Interviewer: The target is an NAD(P)-binding protein from Bacillaceae, possibly a single domain of it: MARIPLMLDLNEKNIVIVGGGVVAQRRVYSLVESGAFITVISPEVSEGIYIMWKQGLLSWMKKYFEPEDIHDAFLVIAATNHTEVNQSIKQVVPADTLFNMVEDVEQGNIEFPGYFKRGKLSISVSTGGSSPILTSKIKRDLEKVYDWRYEEYVDFLYECRKLIKISSIDRNEKKELLNNLLSDEFLNEDKQEKALEYLKRRLER

The starting binder is a nanobody, numbered sequentially: QVQLVESGGGLVQAGGSLRLSCAASGFTSDILFMAWYRQAPGKEREWVAAIFFLSDSTKYADSVKGRFTISRDNAKNTVYLQMNSLKPEDTAVYYCYVLTEDSYWGQGTQVTVSA

Predicted structure:
């Protein structure tokens, strides 16, 4: 069964994470800025989860998991340290619910790839479970190539594209302008600012 | 490699002020929040203040509200704790805490408030 990459909008979706240790904390971290309603179910939680709960970023049910806890969940994540508990969660998750078992991604229907962002730029890496080490290596290599400068650079490209798109210039000229903006010089903020001023003056006429 | 560099601790008279700083570097994952904890002799470590990086939202323990202010340098992963109207009860080792997908702790800086 092949899995394909998707960018899911999790805003206002109910997500249940069963477990409160380091494994659960890593999943909460990846989801906390999604706008989802996150519920952590565990008798105890890590310090990171605790602070996020005090901030109002998630709900914490201080108890052991029960099947009723996932009735309305869009996504269920089994993230306990106990294989038998994770298996019991799998047995009660509805067939059409998104399910991730952290200890064995093949027992769920969704997986979390290696992942990083630079603002609007998002990069995900998966080897389909073949080599987590290779996945991590590729992710680290890409983080070095597409470094911290890319957050502002991608915003700059977005703004330039908006100006070029609404302009009356020729289709081939639009393509040339967009390609020219991919030159490494435009990773420099001063050059970005000057290029944007130039485009505004040239194209708004 | 991850580094947390704390500074600004010291001895101060009651009613005085100190400013702590914590510079975070070497992180490959985005920082969700940075926080300050403190531990007085013979007591459990307690949370003092936190600042969340996405929103710049701040939270404070009740015991320090109105006296302490947490802030950060927008250009850097450096967080400050401005401590005003210090009391002897504020005497403790103050620890920087950083949350990414994992938890990271600084080595601590001593704050001593004399009567």
């Amino acid at each position: 069964m092949a899995r394909i990459p998707l960018m899911l909008d999790l805003n206002e979706k109910n997500i249940v994470i069963v477990g409160g240790g380091v494994v659960a904390q890593r999943r909460v971290y990846s989801l906390v800025e999604s706008g989802a309603f996150i519920t952590v179910i565990s008798p105890e939680v890590s310090e990171g989860i605790y602070i996020m709960w005090k901030q109002g970023l998630l709900s914490w049910m201080k108890k052991y998991f029960e099947p009723e806890d996932i009735h309305d969940a869009f996504l269920v994540i089994a993230a306990t340290n106990h294989t038998e508990v994770n298996q019991s969660i799998k047995q009660v998750v509805p067939a059409d619910t998104l399910f991730n078992m952290v200890e064995d991604v093949e027992q769920g229907n969704i997986e979390f790839p290696g992942y990083f962002k630079r603002g609007k730029l998002s990069i995900s890496v998966s080897t389909g479970g073949s080599s987590p080490i290779l996945t991590s290596k590729i992710k680290r290599d890409l983080e070095k190539v597409y470094d911290w400068r890319y957050e502002e650079y991608v915003d700059f490209l977005y703004e330039c594209r908006k100006l070029i798109k609404i302009s009356s210039i020729d289709r081939n000229e639009k393509k040339e302008l967009l390609n020219n903006l991919l030159s490494d010089e435009f990773l420099n903020e001063d050059k970005q600012e000057k290029a944007l001023e130039y485009l505004k003056r040239r194209l708004e006429r | 490699q991850v580094q947390l560099v704390e500074s600004g601790g010291g001895l101060v008279q009651a009613g005085g002020s100190l400013r702590l700083s914590c510079a975070a570097s070497g992180f490959t994952s985005d920082i969700l929040f940075m926080a300050w904890y403190r531990q007085a002799p013979g007591k459990e470590r307690e949370w003092v203040a936190a600042i969340f990086f996405l929103s710049d939202s701040t939270k404070y323990a009740d015991s320090v509200k109105g006296r302490f202010t947490i802030s950060r340098d927008n250009a850097k992963n450096t967080v400050y704790l401005q401590m005003n109207s210090l009391k002897p009860e504020d005497t403790a080792v103050y620890y920087c805490y950083v949350l990414t997908e994992d938890s990271y702790w600084g080595q601590g800086t001593q704050v001593t408030v004399s009567a």

Designer: None of these binders has been made or tested, so every structure and outcome is a prediction.

Interviewer: The first variant combines L32→Y, T100→I and D102→E. In the binder, CDR1's L32 rests against target Y29, V32 and M52. In CDR3, T100 touches target Y29 and D102 forms a salt bridge with target R26. What happens?

Designer: The combination is predicted to weaken binding. It yields no reliable pose, and no single edit can be blamed. The starting sequence remains the working design.

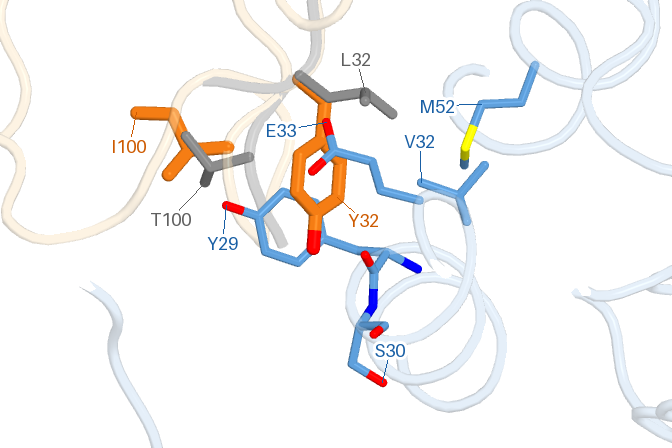
L32→Y and T100→I are overlaid on the earlier pose near target Y29, V32 and M52, with old side chains gray, new ones orange and target residues blue. Throughout, dashed lines are the polar contacts of just the one model drawn; the description keeps to bonds found in a majority of the models.

Interviewer: What about L32→D alone, against those same target residues?

Designer: That brings a large predicted loss, again with an uncertain pose. Burying a carboxylate in a greasy patch probably costs it its water without offering a partner. L32 stays.

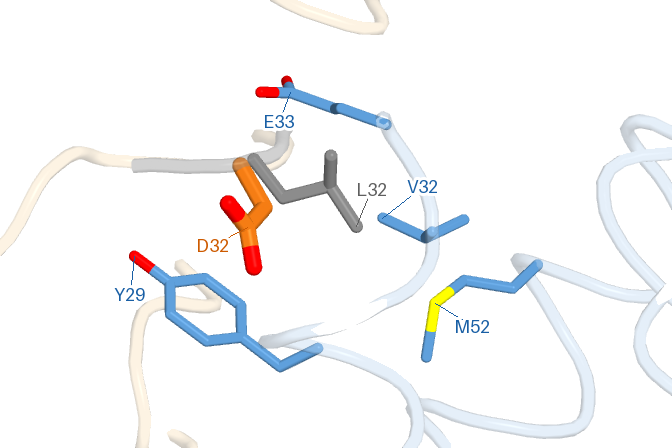
L32→D is overlaid on the earlier pose beside target Y29, V32, E33 and M52.

Interviewer: Take F33→V, S57→F and D102→R together. CDR1's F33 lies against target I51, CDR2's S57 hydrogen-bonds to target Q55, and D102 pairs with target R26.

Designer: This scores far below the working design and is dropped. No dependable pose emerges. Lost packing, a lost hydrogen bond or arginine facing arginine could each contribute.

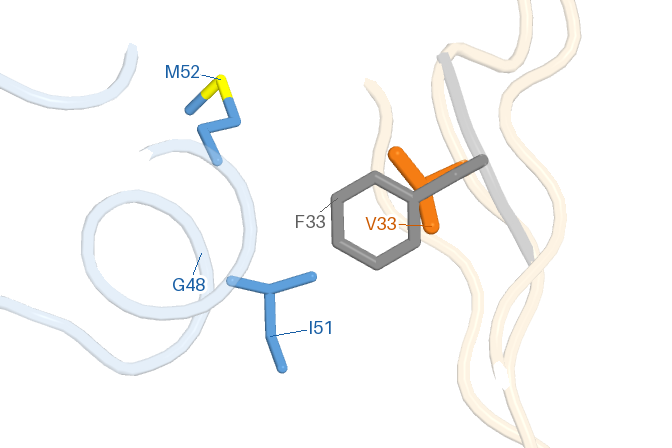
F33→V is overlaid on the earlier pose near target G48, I51 and M52.

Interviewer: CDR3's E101 leans on target Y29. How does E101→M fare?

Designer: It is predicted to weaken binding, so glutamate stays. The model cannot place this variant with confidence, leaving the cause open.

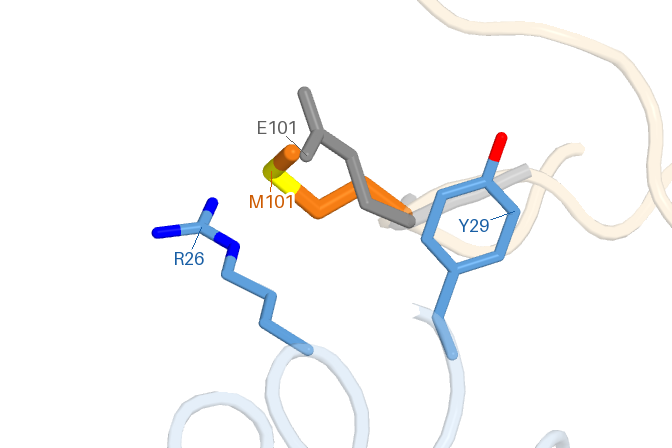
E101→M is shown with target R26 and Y29.

Interviewer: In CDR2, F52 sits against target Q55 and L57. What does F52→L do?

Designer: It gives a predicted gain and joins the working design. Leucine only grazes L57, and binder W47 loses target I51, but binder F33 now reaches target M52, Q55 and L57. The smaller side chain may let its neighbor settle onto the target.

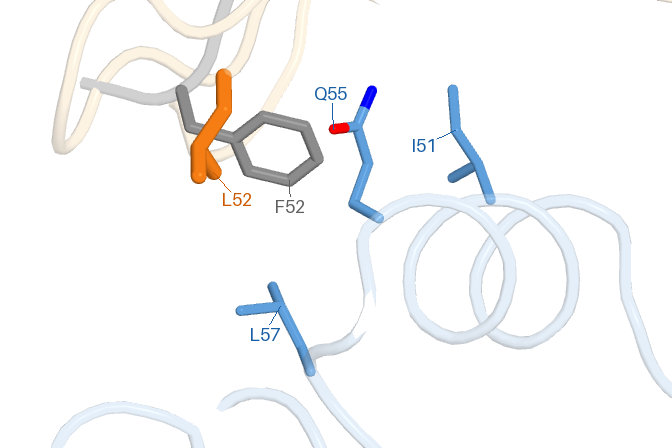
F52→L is shown with target I51, Q55 and L57.

Interviewer: CDR1's D30 makes a backbone hydrogen bond to target Y29. And D30→R?

Designer: It is predicted to strengthen binding, and it carries forward. Arginine retains that bond, forms salt bridges with target E33 and E151, and lies against target W148. A long, positive side chain probably suits this acidic area better than a short, negative one.

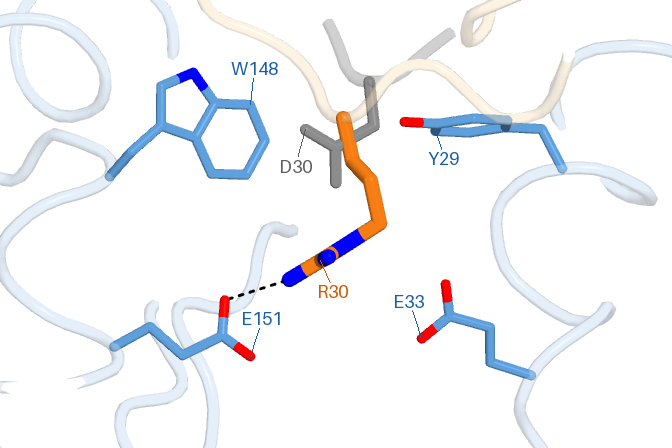
D30→R is shown with target Y29, E33, W148 and E151.

Interviewer: Consider Y97→H in CDR3. The tyrosine touches target E47 and hydrogen-bonds to the backbone of target G48.

Designer: The predicted loss is large, so tyrosine stays. Histidine hardly reaches G48, and the binder's framework Y37 loses its hydrogen bond to E47. The shorter ring probably cannot supply tyrosine's packing and reach.

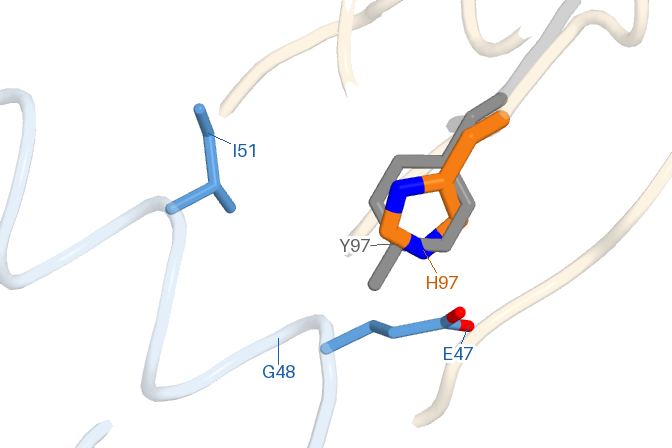
Y97→H is shown with target E47, G48 and I51.

Interviewer: Nearby, binder L99 nestles against target G48 and M52. How does L99→F compare?

Designer: It scores below the working design and is set aside. Phenylalanine adds target Q25, and some contacts form elsewhere. However, binder R30 loses its salt bridge to target E33, binder L32 leaves target M52, and binder Y37 loses its bond to target E47. The extra bulk may displace its neighbors.

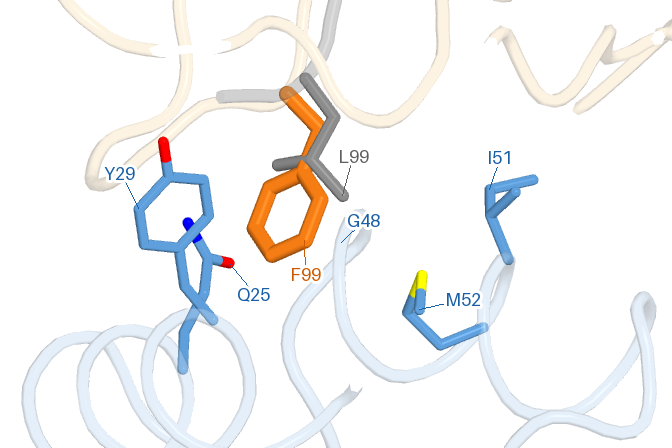
L99→F is shown with target Q25, Y29, G48, I51 and M52.

Interviewer: What of S29→A, K59→S and E101→L? CDR1's S29 skims target Y29, E143 and W148, and CDR2's K59 rests on target Q55. E101 now touches target R26 and Y29, with a backbone hydrogen bond to target Q25.

Designer: Predicted binding is about the same, and none is adopted. A29 just brushes Y29, S59 hydrogen-bonds to Q55, and L101 retains R26 and Y29 without the Q25 bond. These positions may be tolerant, or the effects may cancel.

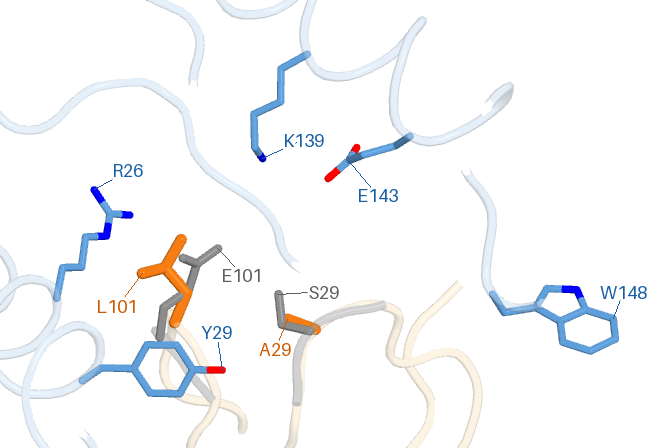
E101→L and S29→A are shown with target R26, Y29, K139, E143 and W148.

Interviewer: CDR2's L54 lies against target E33. What comes of L54→F?

Designer: A predicted loss, so leucine stays. Phenylalanine still touches E33, and binder Y37 gains target I51, so the contacts don't explain it.

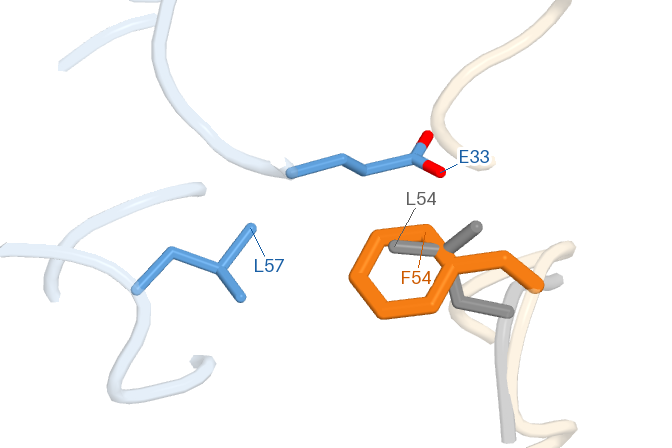
L54→F is shown with target E33 and L57.

Interviewer: In the working design, F33 now rests on target M52. How about F33→L?

Designer: It scores above the working design and is kept. Leucine settles on target I51, as do binder Y37 and Y97, while binder L52 gains target Q55. A smaller hydrophobic side chain seems to let this face fit more closely.

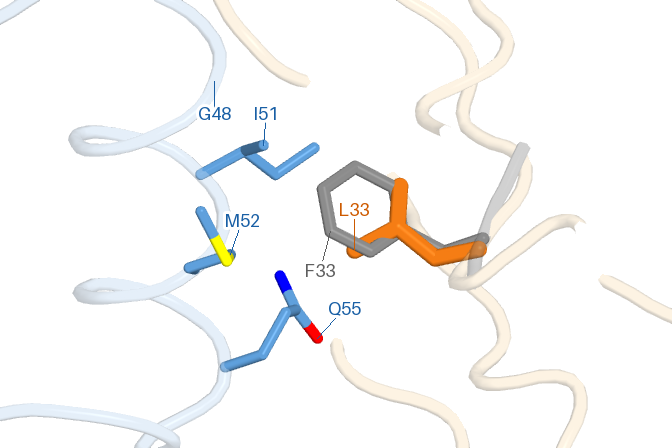
F33→L is shown with target G48, I51, M52 and Q55.

Interviewer: Binder T100 touches target Y29. What does T100→S do?

Designer: Predicted binding holds level, so threonine stays. Serine scarcely meets Y29. Binder E101 trades its contacts with target Q25 and R26 for a salt bridge with target K139, which may compensate.

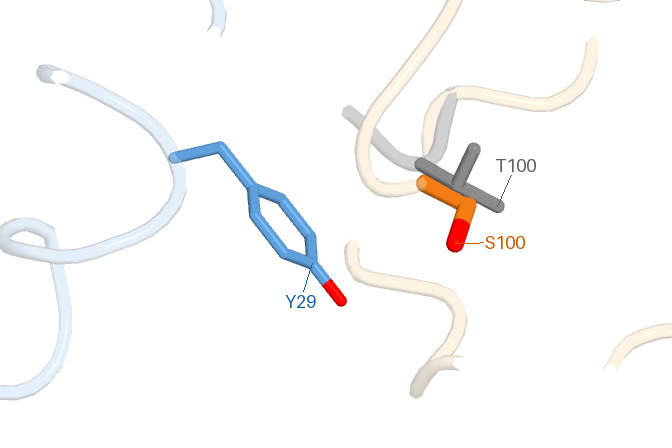
T100→S is shown with target Y29.

Interviewer: Now Y97→Q, L99→S and T100→I, all in CDR3. Y97 bonds to target G48's backbone and touches target I51, L99 covers target G48 and M52, and T100 meets target Y29.

Designer: Together they are predicted to weaken binding greatly, and they are discarded. There is no trustworthy pose. Removing the aromatic ring and the leucine may strip away central packing, though the edits can't be separated here.

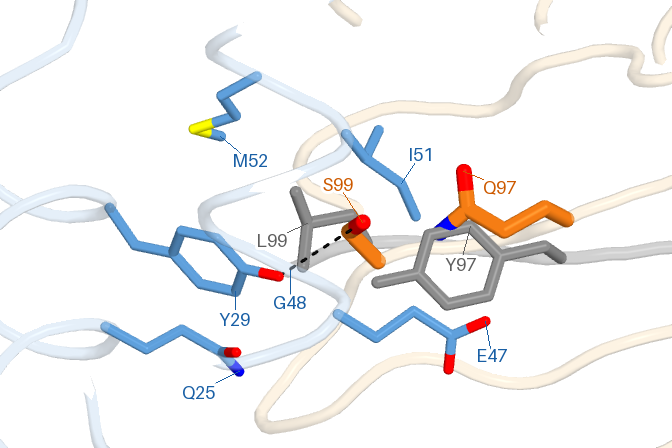
L99→S and Y97→Q are overlaid on the earlier pose near target Q25, Y29, E47, G48, I51 and M52.

Interviewer: And T100→I by itself, beside target Y29?

Designer: It scores below the working design and isn't kept. Isoleucine makes little contact with Y29, while binder L32 gains target L57. Serine also lost most of that contact without penalty, so perhaps the loop prefers something small and polar here.

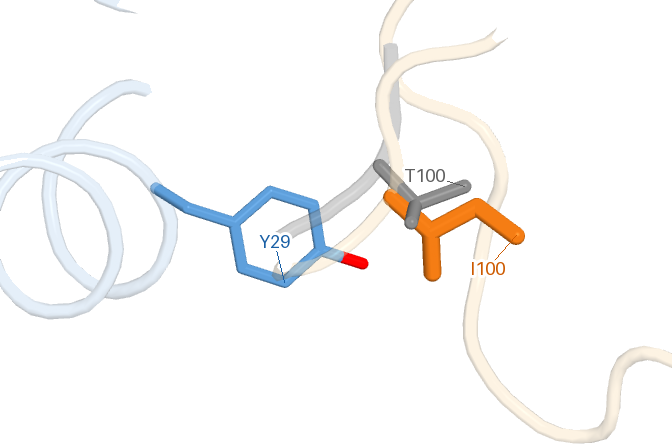
T100→I is shown with target Y29.

Interviewer: CDR3's S103 lightly touches target Q25 and G48. What about S103→N?

Designer: There is no appreciable predicted change, so serine stays. Asparagine hydrogen-bonds to Q25 and to G48's backbone, but binder Y97 loses its own bond to G48. The exchange may roughly balance.

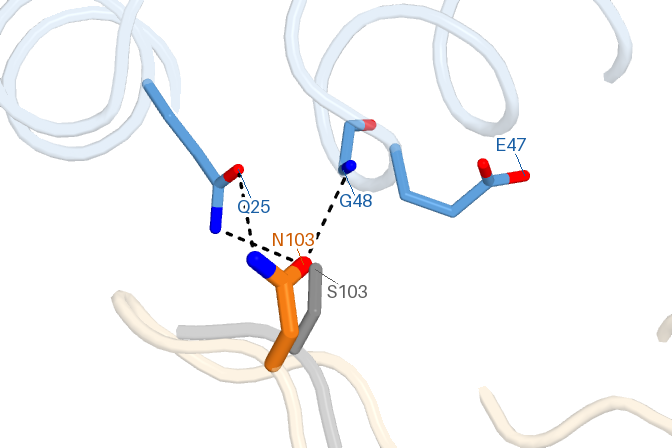
S103→N is shown with target Q25, E47 and G48.

Interviewer: Take T28→L, L54→S and T100→S together. CDR1's T28 grazes target R118, E143 and W148, L54 lies on target E33, and T100 on target Y29.

Designer: The set is predicted to strengthen binding, and all three enter the working design. L28 lies against target E143 and K144, with a backbone hydrogen bond to R118. S54 hydrogen-bonds to E33, while S100 hardly touches Y29.

Binder F27 gains a backbone hydrogen bond to target W148, and binder S29 bonds to target E143. The losses include binder R30's salt bridge to target E151. T100→S was neutral alone, so a better-seated CDR1 or a polar partner for E33 may be responsible, but neither is isolated.

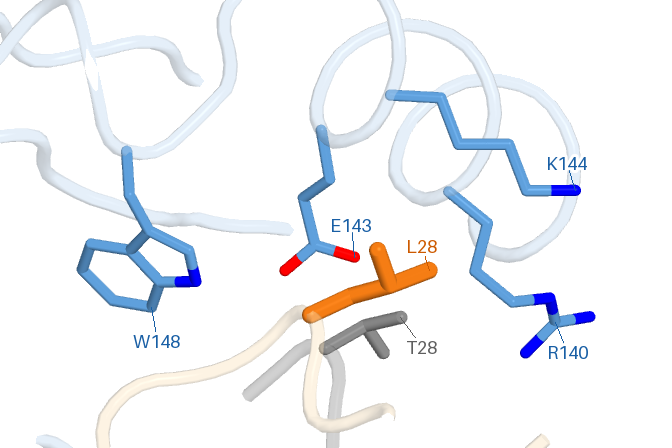
T28→L is shown with target R140, E143, K144 and W148.

Interviewer: Binder D102 still forms its salt bridge with target R26. What happens with D102→Q?

Designer: It scores about level with the working design, and aspartate stays. Glutamine loses the bridge and only brushes target Q25. Binder Y37 regains target I51, while binder A50 and E101 lose some packing. The bridge may contribute little, as is common for charges exposed to water.

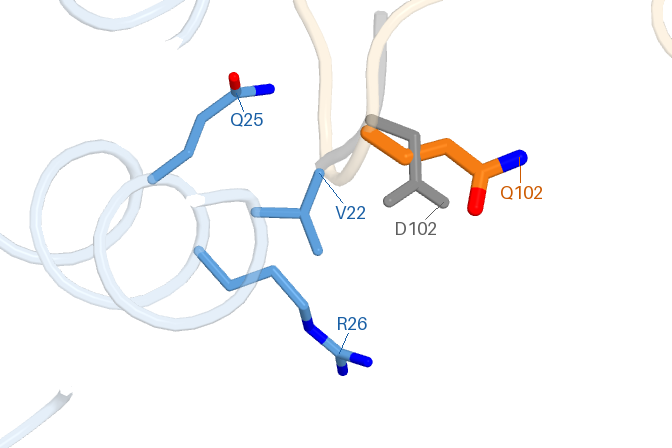
D102→Q is shown with target V22, Q25 and R26.

Interviewer: Which design comes out best overall?

Designer: The one carrying T28→L, D30→R, F33→L, F52→L, L54→S and T100→S. It scores far above the start, with a confidently predicted interface. Its sequence is: QVQLVESGGGLVQAGGSLRLSCAASGFLSRILLMAWYRQAPGKEREWVAAILFSSDSTKYADSVKGRFTISRDNAKNTVYLQMNSLKPEDTAVYYCYVLSEDSYWGQGTQVTVSA

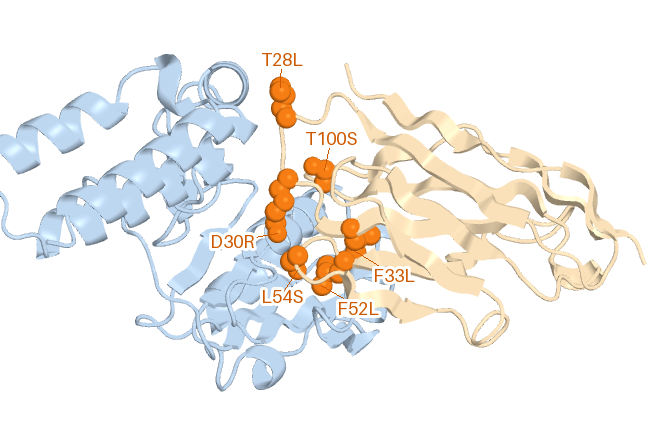
The whole final complex has the target in pale blue and the binder in pale orange, with side chains that differ from the start as orange spheres.

Interviewer: What does this target want from a binder?

Designer: The predictions favor moderately sized hydrophobic side chains over target Y29, V32, I51, M52 and L57. Binder positions 32, 33, 52 and 99 all suit leucine, which scores above phenylalanine at 33, 52 and 99. Binder Y97 supplies an aromatic ring and a hydroxyl that reaches target G48's backbone, while framework Y37, W47 and W105 meet the helix bearing target E47, I51 and K54.

Around that core, they favor arginine at binder position 30, beside target E33. Leucine at 28, against target E143 and K144, and serine at 54, bonding to E33, are supported only as part of a combination. Position 100 suits serine or threonine, and 102 and 103 tolerate the polar swaps tried.

On the binder, the predictions argue against aspartate at 32, histidine at 97, phenylalanine at 54 or 99, isoleucine at 100 and methionine at 101. They also caution that a new contact may bring no gain when it costs a neighbor its own.